The target is a GNAT family acetyltransferase from Rhodobacter.

Target sequence: MIRPARSEELPVLSAVIGASITALCRADHRDDPERIRPWVASNSPKALASILNDADQRLFVAEPEGIVAVGAIDWRHQPDGEGRIRLLFAAPEVQGKGCGRALLAALEEELRAVGRVEARLTATNTALGFYRRQGWQMDDRGGGGGWLLGHPLHKRLI

Starting minibinder: MEKIRVELLSFNIIEDDDGLKVLTAEFKYDGFYNELVATIPPNIEEEDIEDLEYLEITRDGFVYDENGKLLAKKALPQSSFDR

Here is the predicted structure of the unmutated complex.
Amino acid sequence: MIRPARSEELPVLSAVIGASITALCRADHRDDPERIRPWVASNSPKALASILNDADQRLFVAEPEGIVAVGAIDWRHQPDGEGRIRLLFAAPEVQGKGCGRALLAALEEELRAVGRVEARLTATNTALGFYRRQGWQMDDRGGGGGWLLGHPLHKRLI
Amino acid sequence: MEKIRVELLSFNIIEDDDGLKVLTAEFKYDGFYNELVATIPPNIEEEDIEDLEYLEITRDGFVYDENGKLLAKKALPQSSFDR
């Protein structure tokens, strides 16, 4: 089941995100503690509360048998009709079970529900292939792609 | 290494449980909104960043102010995913 997060769940969400970063994102942090620690810390319960409490952002969980994935959408400061997928993380124990795909599809639908007709995200090295298999395309509108901090992608939602 | 200039929209300085100082920032480049997370030196404080309109970022993850002062290193995208 995919549903909005609750404020009392934020520590669990932070733990899922931290475990996912640590165990699964080696293509990005290369096991360097000086990359892992800041990334994990930036997804604290306090940081997630900021998303939960913003009128133009939404935070979601996937919980088939407990919370196993976390996602966020965002349309603050975006051009008219555009949205952003801000977070998408799944626990290491549910890899290969379609959980990330199901959560991504739900986030795309939630962006449609708030009136967005296209969306953008920045993919990590780890996730680039996943998003491309889900129909996300390289976004060359943002100055030629290849500025260093990830892979800008976009998708038409309608 | 070549720097790209980005428009700073917002930032926070936070500390992890062991005292590591962390910069998070939202920025805009050529119409694209993005985020970064990076390690900052102990001597960098909010006052070094709060009045900046722009950051300059290199491909290897260094972050500078407009005058070339190093603000952070090892920058990574904030929003991220596993498979």

All structures and binding outcomes here are predictions from modeled complexes, not measurements.

Is L36N+R59K expected to enhance or reduce affinity? It is expected to reduce it. The binder's L36 rests against target L149, a hydrophobic contact that polar asparagine does not keep, while position 59 trades target L148 for W147. The lost leucine pairing is a plausible cause, and the starting design remains the parent.

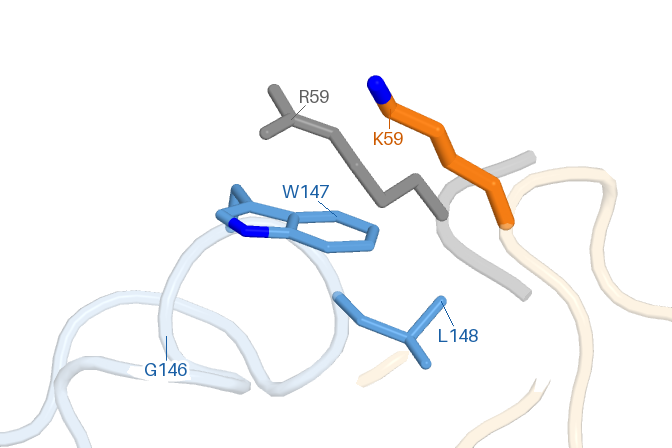
R59K beside target G146, W147 and L148, with the old side chain gray, the new one orange and target residues blue. These views use one predicted model apiece and draw its polar contacts as dashes; the text follows the consensus of the predictions, so the two can differ.

Is the E26W+A75W variant predicted to bind more strongly? No, it appears weaker. E26, on the binder's second strand, forms salt bridges with target R76, R84 and R86, whereas tryptophan only leans on R84. W75 adds target L148 to alanine's contact with L149, but binder L36 loses L149. The added bulk apparently does not repay these losses.

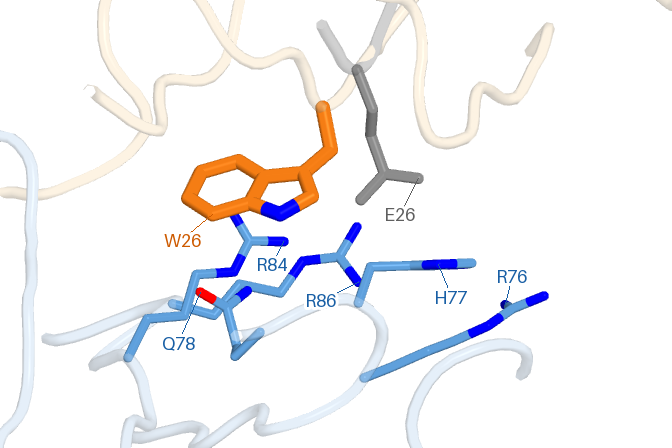
E26W near target R76, R84 and R86.

Does predicted binding drop with L20I+L36E? Yes, sharply, and the model cannot place the binder reliably. In the parent, L20 lies against target R37 and P38, and L36 against L149. A charge facing that leucine could be costly, but there are no trustworthy new contacts to test the idea.

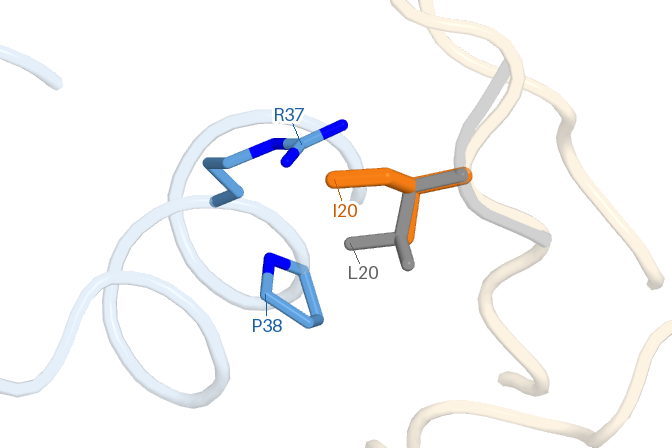
L20I overlaid on the parent's pose, beside target R37 and P38.

Should V22I+K73R raise or lower predicted affinity? Neither, it seems. Isoleucine keeps valine's contact with P38 on a target helix, and R73 turns lysine's glancing touch of target E34 into a salt bridge. Binder I4 loses target W147, which may offset the gain. The parent stays.

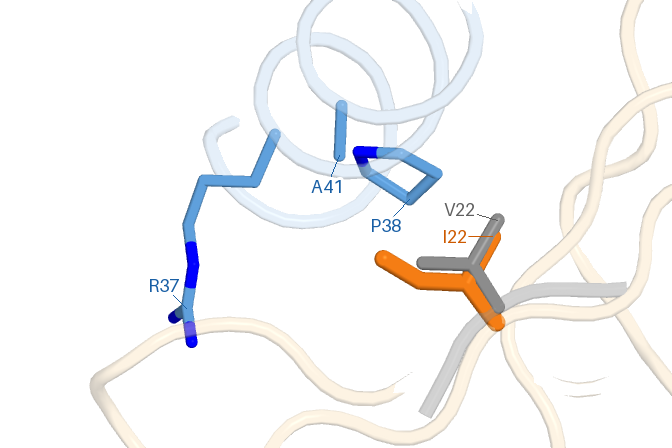
V22I beside target R37, P38 and A41.

Does the model favor tighter binding for N34M+E35L? No, it points to weaker binding. On the binder's third strand, N34 hydrogen-bonds to target T122, and E35 pairs with target R84 and R86. Methionine merely brushes T122, and leucine touches R86 without complementing its charge. This patch seems to prefer polar partners.

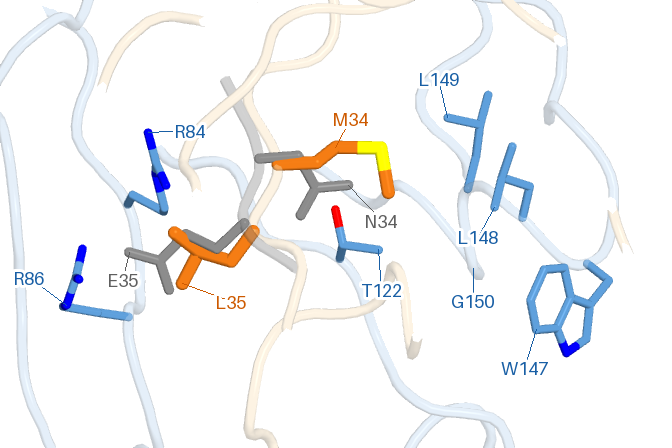
N34M+E35L near target R84, R86 and T122.

Judge I4V+L20A: does modeled binding fall? No, it holds steady, and the parent is retained. V4 still meets target W147 and adds L148. Alanine gives up leucine's hold on target R37 and P38, while binder D18 gains a salt bridge to R37. The L20 contacts therefore look replaceable.

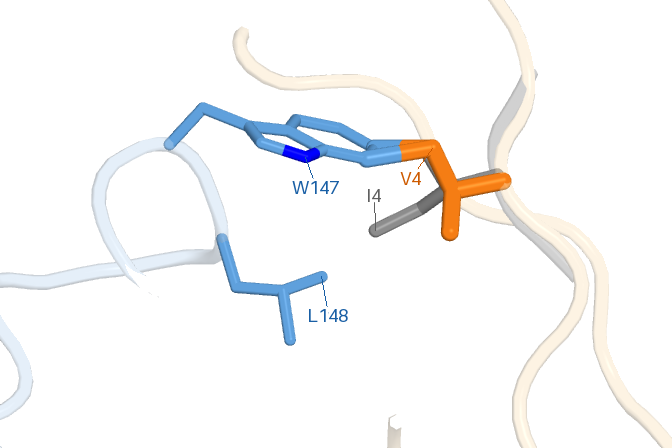
I4V beside target W147 and L148.

Is Q78K+S79G expected to help or hurt affinity? It is expected to help, and this variant becomes the parent. In the binder's C-terminal loop, Q78 hydrogen-bonds to target S42, while lysine lies against that residue instead. Position 79 only skims target R86 and T122, before and after. Glycine might let the loop settle more comfortably, but the contacts do not explain the gain.

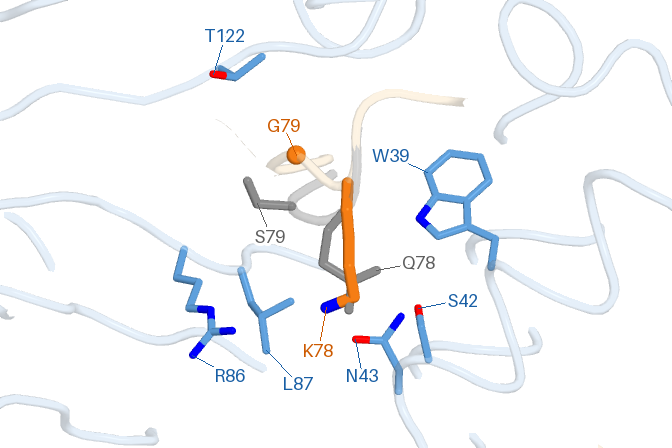
Q78K+S79G near target S42, R86 and T122.

Is L20P+V22I predicted to strengthen binding? No, it appears to weaken it. Proline exchanges leucine's contacts with target R37 and P38 for a backbone hydrogen bond to R37, and I22 touches both residues. V22I was tolerated in an earlier pairing, so suspicion falls on proline, which often distorts a strand.

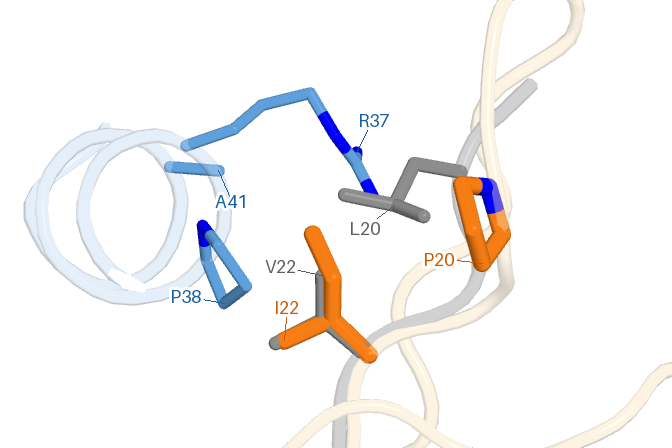
L20P+V22I beside target R37, P38 and A41.

Does computed binding decline with Y29Q+I57L? No, it climbs, making this the new parent. Y29 sits against G142 in the target's glycine-rich loop, while glutamine hydrogen-bonds to the backbone of W147 and contacts L148. Position 57 goes from grazing L148 to resting on W147. Binder E2 also gains a backbone hydrogen bond to W147, and I4 reaches target G146. Together the replacements seem to secure this loop through both its backbone and its hydrophobic side chains.

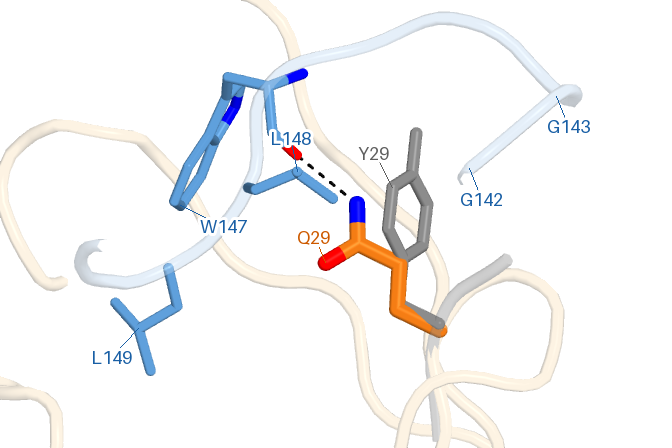
Y29Q beside target G142, W147 and L148.

Is Q29N+E35H expected to enhance or reduce affinity? It is expected to reduce it greatly. Asparagine, one carbon shorter than glutamine, loses target W147 and L148, and binder E2, I4 and L57 let go of that loop too. Histidine also forfeits the salt bridge from E35 to target R86. Either loss could matter, since two separate patches suffer at once.

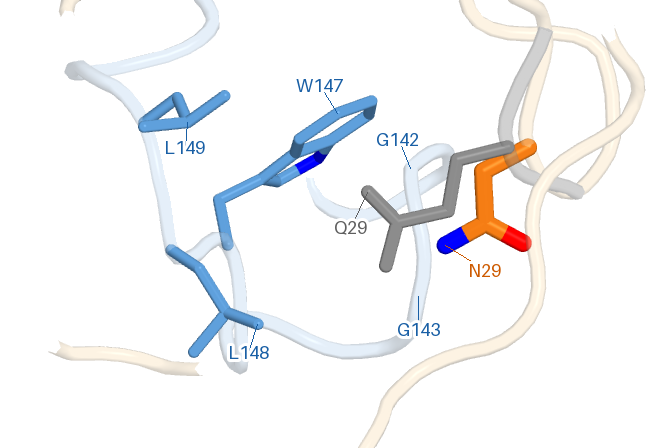
Q29N near target G142, W147 and L148.

Is the F32Y+K74R variant predicted to bind more tightly? No, it looks weaker. Tyrosine's hydroxyl adds a hydrogen bond to target D139, but the ring leaves R120. Binder K74 forms salt bridges with target D32 and E34, and arginine keeps only the first. Even conservative replacements can shed contacts, which may explain the decline.

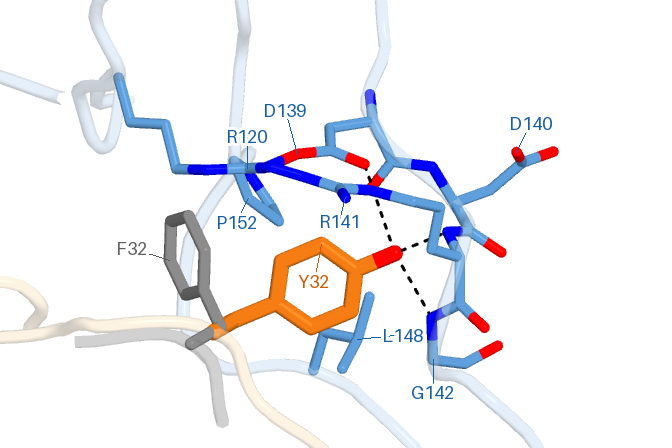
F32Y among target R120, D139, R141 and P152.

Judge E26D+V37T: does predicted binding drop? Yes, steeply. The shorter aspartate loses the salt bridge to target R76. Binder V37 nestles against target P38 and W39, whereas threonine, similar in shape but polar, makes only faint contact with W39 and S42. That hydrophobic spot probably suits a methyl better than a hydroxyl.

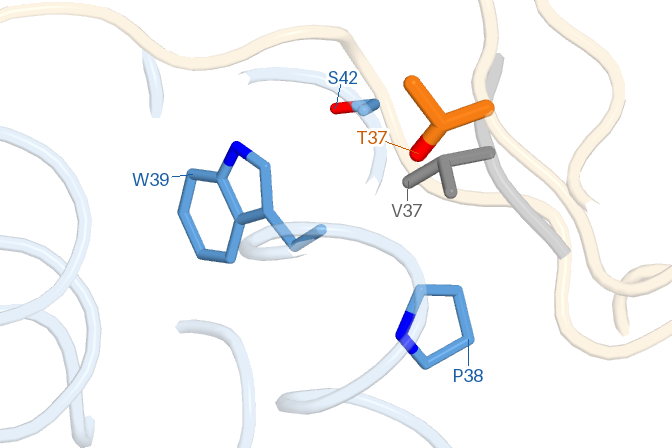
V37T beside target P38, W39 and S42.

Should E26R+V37I raise or lower modeled affinity? It should lower it. Arginine pairs with target D74, whose charge opposed close approach by E26, but it gives up R76 and sits near positive R86. I37 keeps target W39 and loses P38, while binder F32 slips off target R120 and P152. The larger side chains may shift the fit.

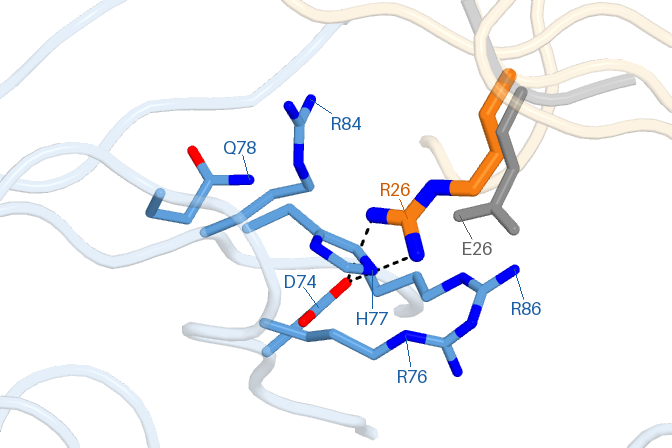
E26R among target D74, R76, R84 and R86.

Is L9M+E26K predicted to bind more strongly? No, it appears comparable, so the parent stands. Methionine loses leucine's contact with target H77, and lysine loses the R76 salt bridge while approaching positive R86. Binder D30 gains a hydrogen bond to the backbone of target G145. The contacts hardly explain this tolerance, but it suggests E26 is not essential and the earlier paired losses may owe much to position 37.

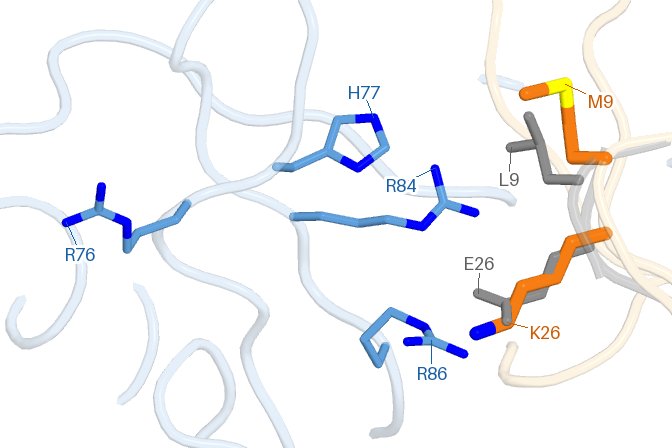
L9M+E26K near target R76, H77 and R86.

Does computed binding fall with D30Q+A38D? Yes, it falls. Old and new side chains alike only skim the target, position 30 at the glycine-rich loop and position 38 near P38. D38 does bring a negative charge near target E34, and binder L20 loses P38, but the contacts offer no clear cause.

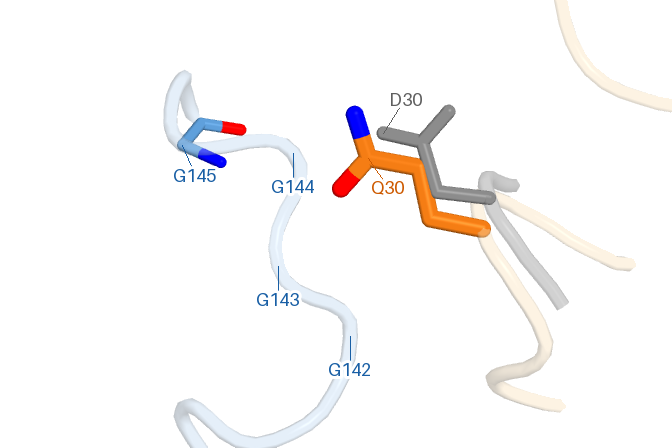
D30Q beside target G142 through G145.

Is K74Q+P77R expected to help or hurt affinity? It is expected to hurt it badly. Neutral glutamine loses lysine's salt bridges to target D32 and E34. R77 keeps proline's contacts with target L149 and G150, and adds a salt bridge to D28 and hydrogen bonds to the backbone of T122 and A123. Yet binder N34 loses its bond to T122. The new contacts apparently cannot make up for those lost, or perhaps for proline's rigidity.

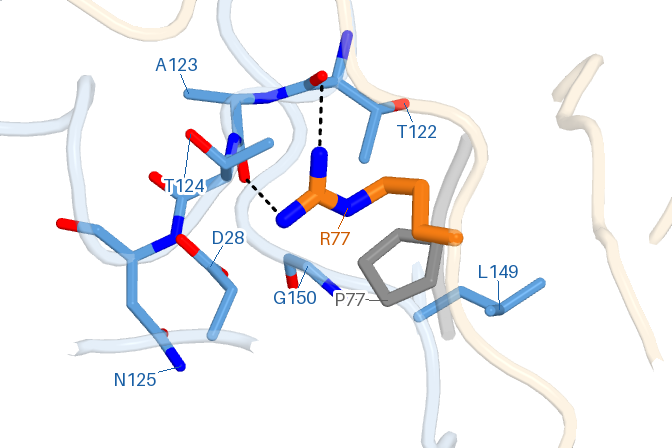
P77R among target D28, T122, A123, L149 and G150.

Does the model predict stronger binding for I4M+L20F? No, it predicts weaker binding. Methionine retains target W147 but not G146, and binder E2 loses its backbone bond to W147. Phenylalanine meets target R37 and P38 just as leucine does. A looser hold on the glycine-rich loop is a possible explanation.

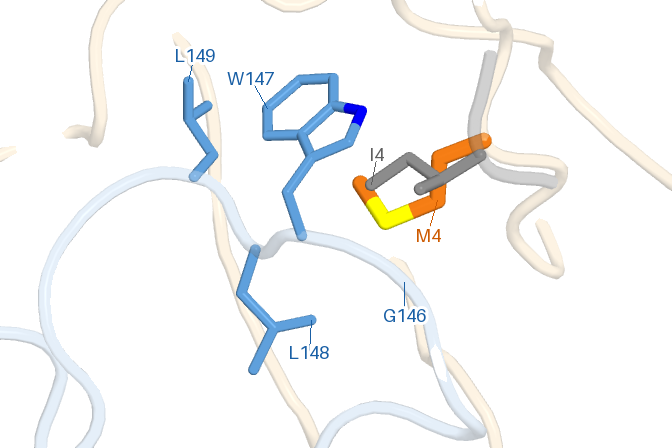
I4M beside target G146, W147 and L148.

The best design carries Y29Q+I57L+Q78K+S79G. It has a confidently modeled interface and is predicted to bind far better than the start.

Final sequence: MEKIRVELLSFNIIEDDDGLKVLTAEFKQDGFYNELVATIPPNIEEEDIEDLEYLELTRDGFVYDENGKLLAKKALPKGSFDR

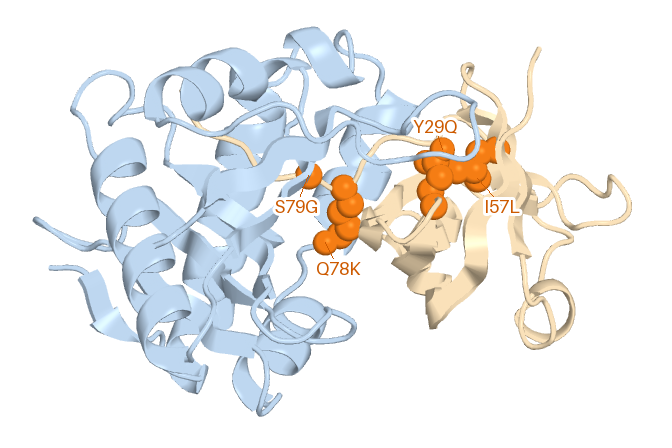
The final complex, with the target pale blue, the binder pale orange and side chains that differ from the start as orange spheres.

The predictions favor a binder that holds the target's G146 to L149 loop, with glutamine at 29 reaching its backbone and aliphatic side chains at 4 and 57 against W147. Along the binder's third strand, they favor phenylalanine at 32 by target R120 and P152, asparagine at 34 for T122, glutamate at 35 for R86, and valine at 37 against P38 and W39. In the binder's C-terminal loop, they favor lysine at 74 for target D32 and E34, proline at 77, and the K78 and G79 pair.

Binder positions 20, 22 and 26 tolerate some replacements. The predictions argue against polar residues at 36 or 37, a shorter side chain at 29, proline at 20, and removing the charges at 35 or 74. Because every variant changes two residues, these preferences are inferences from pairs, and a new contact is worth weighing against whatever it displaces.